The target is ORF108, a bacterial protein, or possibly one domain of it.

Target sequence: MKVNLSFVPPGGGESDYSLPIEMPEIPRAGDYLSVEREGHVGTENFIVRRTWWNLHFDEAKGAGTTKEIWVECEFALSPFSSESHKRSCAVYETRKGKLLEFDESMY

Starting design: ILEYFDYFLENELSMEEEKELVEGVLRELEKMPDHVLIRSLIEQARETIEIIENASESEAYRIFRIVLRFGQEMEDTIRYLERQ

Folding the sequences together gives this model.
Amino acid sequence: MKVNLSFVPPGGGESDYSLPIEMPEIPRAGDYLSVEREGHVGTENFIVRRTWWNLHFDEAKGAGTTKEIWVECEFALSPFSSESHKRSCAVYETRKGKLLEFDESMY
Amino acid sequence: ILEYFDYFLENELSMEEEKELVEGVLRELEKMPDHVLIRSLIEQARETIEIIENASESEAYRIFRIVLRFGQEMEDTIRYLERQ
């Protein structure tokens, strides 16, 4: 089953990057994911928040299909997280208030 | 090379300063021995610079996130290669 994982910073928002992956099942909200990338030291870690399904309806056939499945995964920490992943999470937590104040047009 | 990312994390840079930082990293990467992972970082640096050049000031938070992601990729790749 092809799933598109969308990795988002703490608090959600725009995706940091995504990963198309073959999985036996769709991950559920609250599941923890550990991503090891070839050519990288350590892991990046995430917790599943929500899933959305992009469907296609073929009116000529009167039938629908699942076009793609997206799973939103928020940054999380584990004992095996890479130092860069830990530092990124810390930066987002420390600076989010300042960055939101700068971009107050959204709120 | 890794000192560029440390500088980024320790300071609050403008978009122009972030661009200059990524340009400095790119020049350092271009001096390194040829490697598929280094070529990938070079491509990412060039894409990041182009994104910053086309961004408006209202996109500063989005640009900060992109530069942070690039720095993370660079650090992880460089440290991996150091262990080879």
């Amino acid at each position: 089953m092809k799933v598109n994982l969308s990795f988002v910073p703490p608090g959600g928002g725009e995706s940091d990057y995504s990963l198309p992956i073959e999985m036996p099942e769709i991950p559920r909200a609250g599941d923890y994911l550990s991503v090891e990338r070839e050519g990288h030291v350590g892991t990046e870690n995430f917790i599943v928040r929500r899933t959305w399904w992009n469907l296609h309806f073929d009116e000529a056939k009167g039938a629908g299909t699942t076009k793609e499945i997206w799973v939103e995964c928020e940054f999380a920490l584990s004992p095996f997280s890479s130092e860069s992943h830990k530092r990124s999470c810390a930066v987002y937590e420390t600076r989010k208030g300042k960055l939101l104040e700068f971009d107050e047009s959204m709120y | 090379i890794l000192e560029y990312f440390d500088y980024f994390l320790e300071n609050e840079l403008s978009m122009e300063e972030e661009k200059e930082l990524v340009e400095g990293v790119l020049r350092e990467l271009e001096k390194m021995p040829d490697h598929v992972l280094i070529r990938s970082l070079i491509e990412q640096a060039r894409e990041t610079i182009e994104i910053i050049e086309n961004a408006s000031e209202s996109e500063a938070y989005r640009i900060f996130r992109i530069v942070l992601r690039f720095g993370q990729e660079m650090e992880d790749t460089i440290r991996y290669l150091e262990r080879q």

The starting design is a helical minibinder of 84 residues, and it has no reliably predicted way of sitting on the target. Every structure and outcome here is computed, and none has been measured. Each candidate is made from the best design so far and compared with it. Substitutions are always in the binder.

We begin in helix 4, where neither E73 nor Y80 has a dependable contact. Are E73→R and Y80→A together predicted to raise, lower or preserve binding? They lower it. The binder still finds no definite position, so contacts cannot explain the drop.

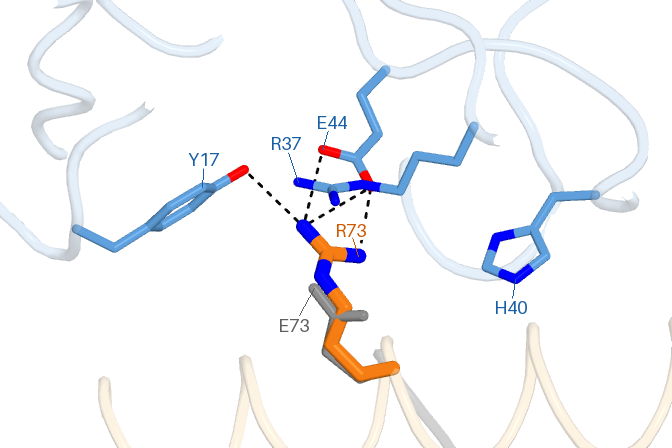
E73→R near target Y17, R37, H40 and E44, with the old side chain gray, the new one orange and target residues blue. Here and below, any dashes link polar atoms that lie close in one sampled model; the discussion ignores those that don't recur across predictions.

How is predicted binding affected by changing the same unplaced glutamate alone, E73→Q? Very positively, and this becomes the best design so far. The binder now docks, with Q73 resting against target H40 and hydrogen bonding to the backbone of target V41. Glutamine keeps glutamate's reach, drops its charge and can donate a hydrogen bond, which probably suits this loop.

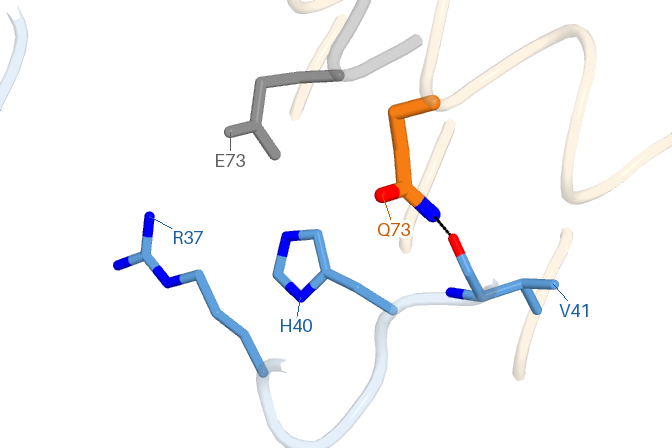
E73→Q with target R37, H40 and V41.

Next door, binder Q72 lies against target S84 and H85 and hydrogen bonds to H85 and S88. Does Q72→T strengthen or weaken the modelled association? It weakens it greatly, and the docking becomes uncertain. Short, branched threonine probably cannot span the same partners on this target helix.

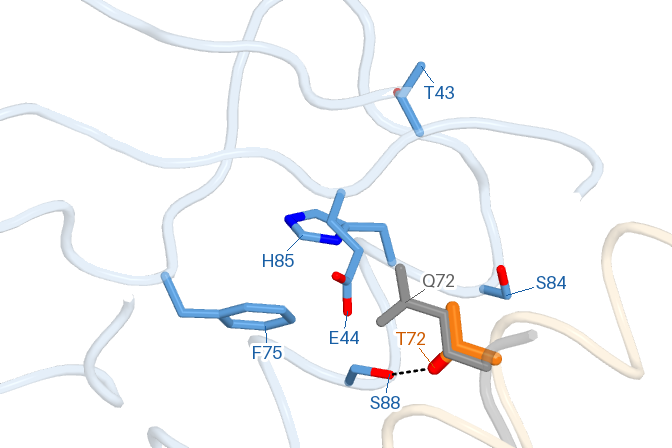
Q72→T with target T43, E44, S84, H85 and S88.

In helix 1, binder L9 touches target R87 and V91, and its backbone hydrogen bonds to R95. Binder R69, in helix 4, meets target Y17 and forms a salt bridge with E44, close to the like charge of R37. Should L9→Q with R69→K raise, lower or preserve computed binding? It lowers it sharply, leaving no clear placement. Lysine keeps the charge but lacks arginine's broad, flat tip, which may matter, though this pair cannot separate the two substitutions.

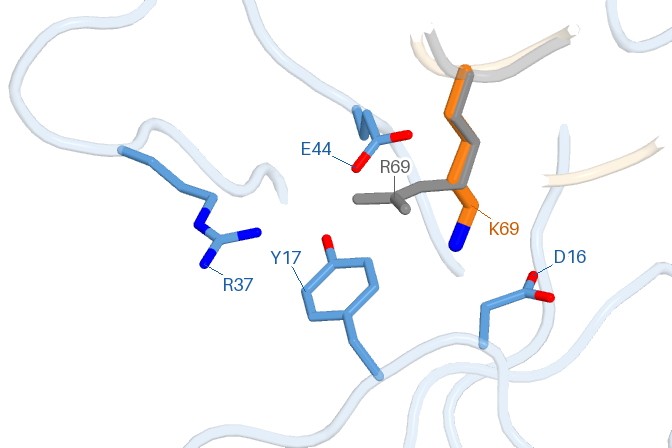
R69→K, laid onto the earlier design's pose, with target D16, Y17, R37 and E44.

Take L9 again, along with binder Y80, which leans on target V41 from late in helix 4. What do L9→I and Y80→L do to predicted binding? They do it considerable harm, and the binder loses its settled position. Both new side chains are hydrophobic, so greasiness alone seems insufficient, but either could be responsible.

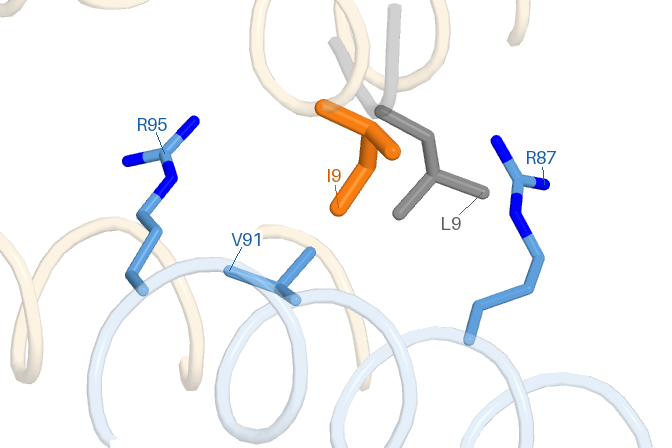
L9→I with target R87, V91 and R95.

Binder L37 reaches target V41 from helix 3. Is L37→V expected to strengthen or weaken the association? It weakens it substantially, with no trustworthy docking left. Valine may be too short to reach, and its branching next to the backbone is less favorable in a helix.

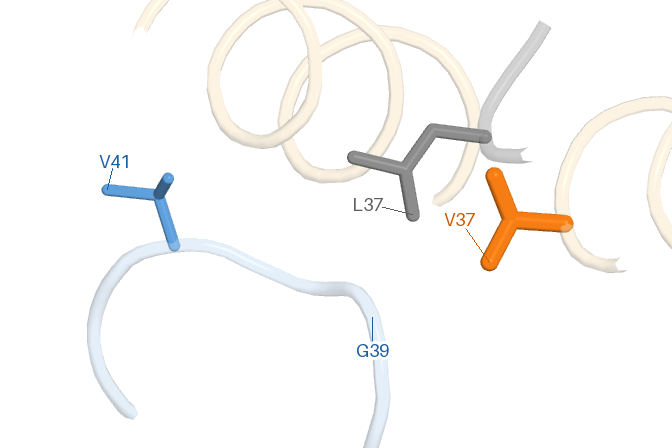
L37→V with target G39 and V41.

Binder Q73 holds target H40 and the V41 backbone, while T77, a turn along, touches V41. Do Q73→R and T77→V raise, lower or preserve modelled binding? They lower it steeply, and the arrangement becomes unclear. Arginine may be too long or too charged for glutamine's place, but the valine could equally account for the loss.

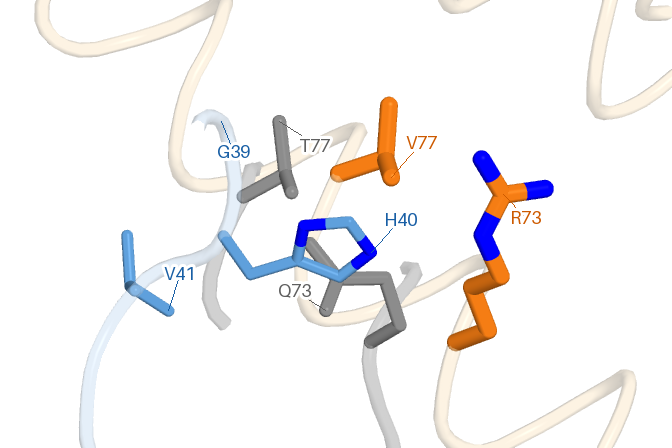
Q73→R and T77→V with target G39, H40 and V41.

Return to Q72 and its hydrogen bonds with target H85 and S88. How does predicted binding respond to Q72→N? Very negatively, and the binder cannot be placed with confidence. The amide remains but sits one carbon closer to the backbone, suggesting that reach matters as well as polarity.

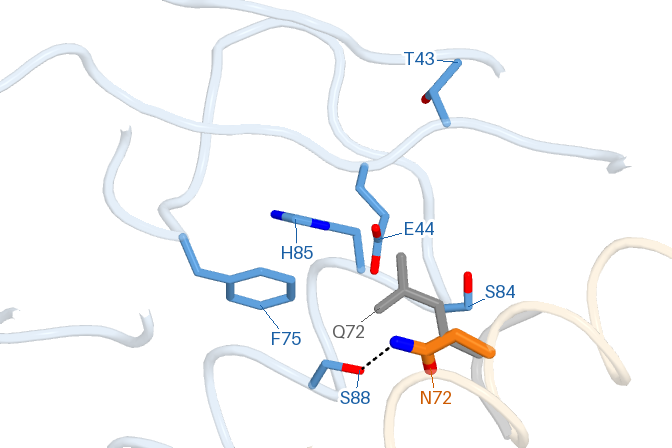
Q72→N with target T43, E44, S84, H85 and S88.

Binder D76, in helix 4, nestles against target V41 and G42 and hydrogen bonds to S84. Does D76→N strengthen or weaken the computed association? It weakens it greatly, and the docking is again uncertain. The shape hardly changes, so the charged carboxylate, a strong acceptor for a serine hydroxyl, is probably what counts.

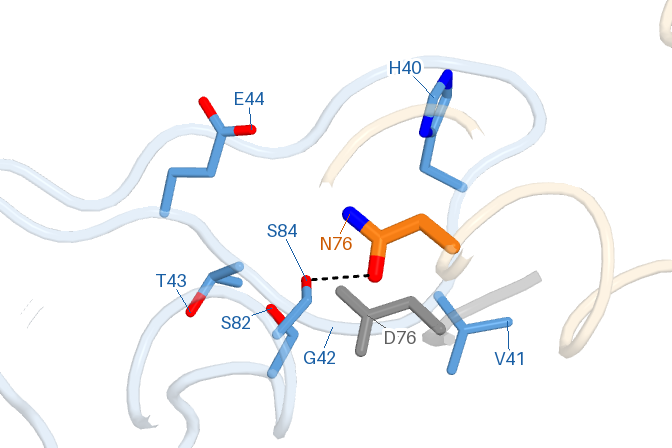
D76→N with target V41, G42, T43, S82 and S84.

Binder D6, in helix 1, forms a salt bridge with target R87, and Y80 contacts target V41. Would D6→E with Y80→H raise, lower or preserve predicted binding? It lowers it by a wide margin. Yet E6 keeps the salt bridge and H80 still meets V41, so the contacts leave this result unexplained.

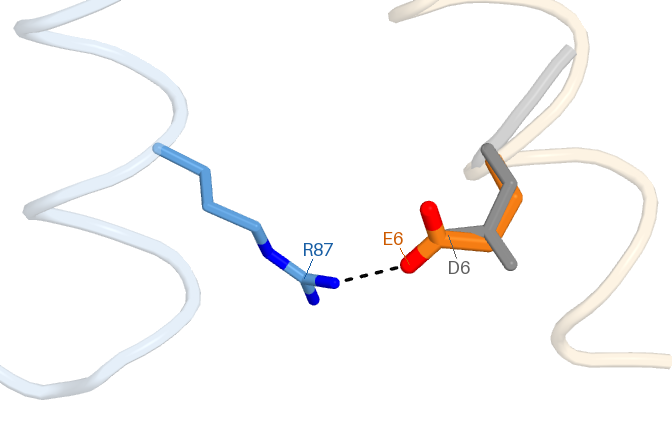
D6→E with target R87.

Consider Q73 and T77 again, both against the target loop carrying H40 and V41. How is modelled binding affected by Q73→V and T77→Y? It suffers badly, and no stable placement emerges. Valine cannot make glutamine's hydrogen bond and tyrosine may crowd the loop, though neither effect is isolated.

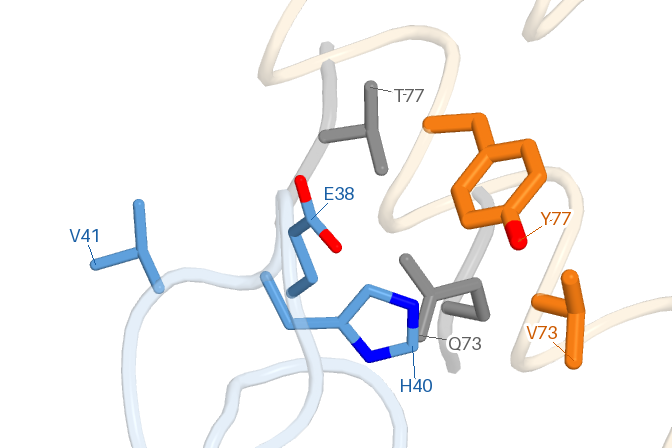
Q73→V and T77→Y with target E38, H40 and V41.

Binder Q44, in helix 3, hydrogen bonds to target H40, and Q72 spans target S84, H85 and S88. Are Q44→E and Q72→N together predicted to strengthen or weaken the association? They weaken it, although the binder stays docked. E44 keeps the bond to H40 and also presses against it. N72 retains S84 and S88 but loses H85, and binder Q73 loses its bond to the V41 backbone. The drop is milder than with Q72→N alone, so the new glutamate may partly offset the shortened side chain.

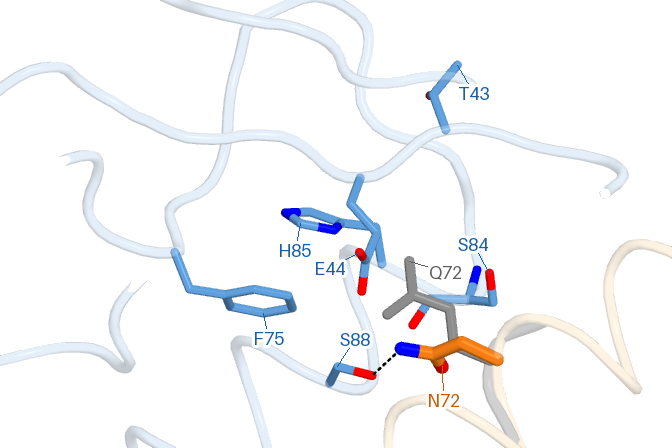
Q72→N with target T43, E44, S84, H85 and S88.

Now take binder T77, on target V41, by itself. Does T77→V raise, lower or preserve computed binding? It lowers it a great deal. V77 still touches V41, but binder Y61 loses target P9 and Y92, and D76 loses target G42. Replacing the hydroxyl with a methyl apparently shifts how helix 4 sits. This substitution may also have been enough to sink its earlier pairing with Q73→R.

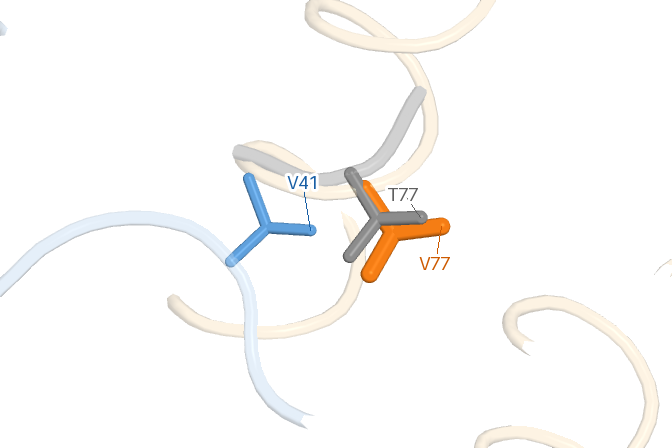
T77→V with target V41.

Binder A60, early in helix 4, only grazes target F102. What does A60→L do to predicted binding? It reduces it sharply. L60 makes no lasting contact with the target, so the cause is unclear, though extra bulk might disturb the binder's own packing.

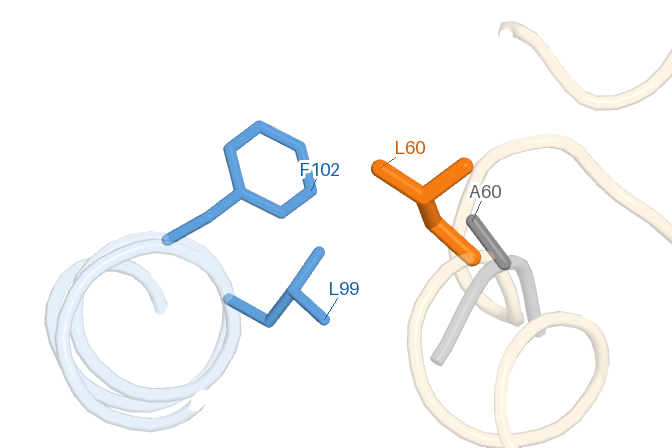
A60→L with target L99 and F102.

Binder L9 lies against target R87 and V91, and L37 against target V41. Do L9→Q and L37→H strengthen or weaken the modelled association? They strengthen it greatly, giving a new best design so far. Both positions keep their partners, including the backbone bond from position 9 to R95. Elsewhere, binder F64 gains contact with target R95, L68 with V91, and Q72 a hydrogen bond to the T43 backbone, while Y61 loses P9.

The pair seems to reseat helix 4, and neither substitution can claim the credit alone. Since Q9 is acceptable here, suspicion for the earlier loss with L9→Q shifts toward R69→K.

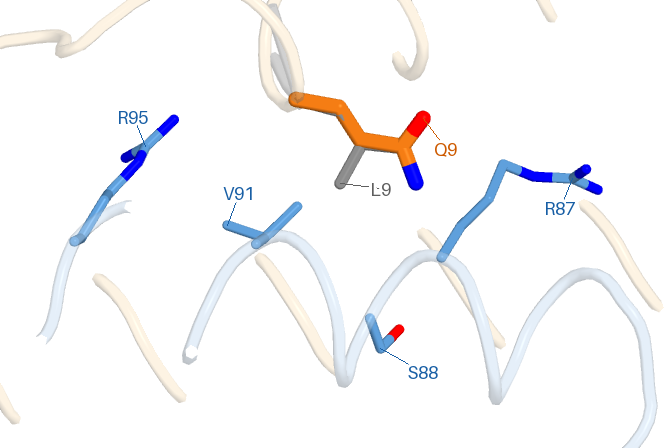
L9→Q with target R87, S88, V91 and R95.

In this design, D76 still touches target V41 and G42 and bonds to S84. Is D76→S expected to raise, lower or preserve binding? It lowers it heavily, and the binder has no convincing position. Serine, like asparagine, is polar but uncharged, which again points to the carboxylate.

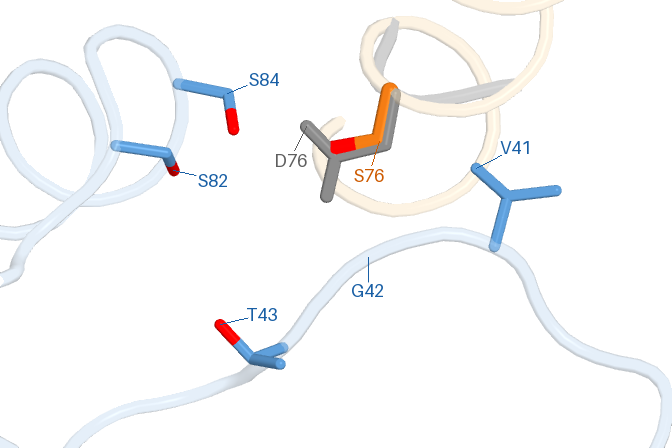
D76→S, laid onto the earlier design's pose, with target V41, G42, T43, S82 and S84.

The overall best therefore carries E73→Q, L9→Q and L37→H. It has a confidently modelled interface and is predicted to bind far better than the starting design.

Final design: ILEYFDYFQENELSMEEEKELVEGVLRELEKMPDHVHIRSLIEQARETIEIIENASESEAYRIFRIVLRFGQQMEDTIRYLERQ

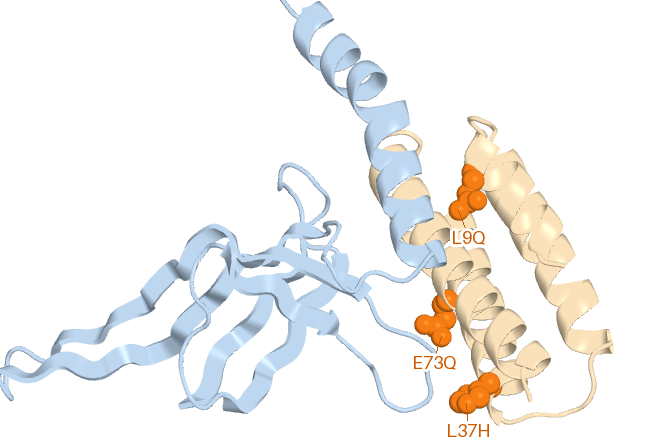
The final complex, with the target pale blue, the binder pale orange and side chains that differ from the start as orange spheres.

What does this target want? The predictions favor a binder whose helix 4 carries the interface around a precise polar center. That means glutamine at 72 to reach target T43, H85 and S88, glutamine at 73 for H40 and the V41 backbone, and aspartate at 76 for S84. Target V41 is surrounded by binder H37, T77 and Y80, with threonine preferred to valine at 77. Glutamine at 9 and histidine at 37 are favored as a pair.

Other contacts in the model have less direct support. Large hydrophobic side chains at binder 61, 64 and 68 cover target V91, Y92 and L99, while the backbone at the end of helix 1 bonds to target R95. Binder R65 and R69 pair with target E14, D16 and E44, and binder E12 and E75 with target K98 and R87.

The predictions argue against shortening 72, restoring the acid at 73, removing the charge at 76, putting valine at 37 or 77, or enlarging 60 to leucine. On this surface, even a substitution that looks conservative can cost a great deal of predicted binding.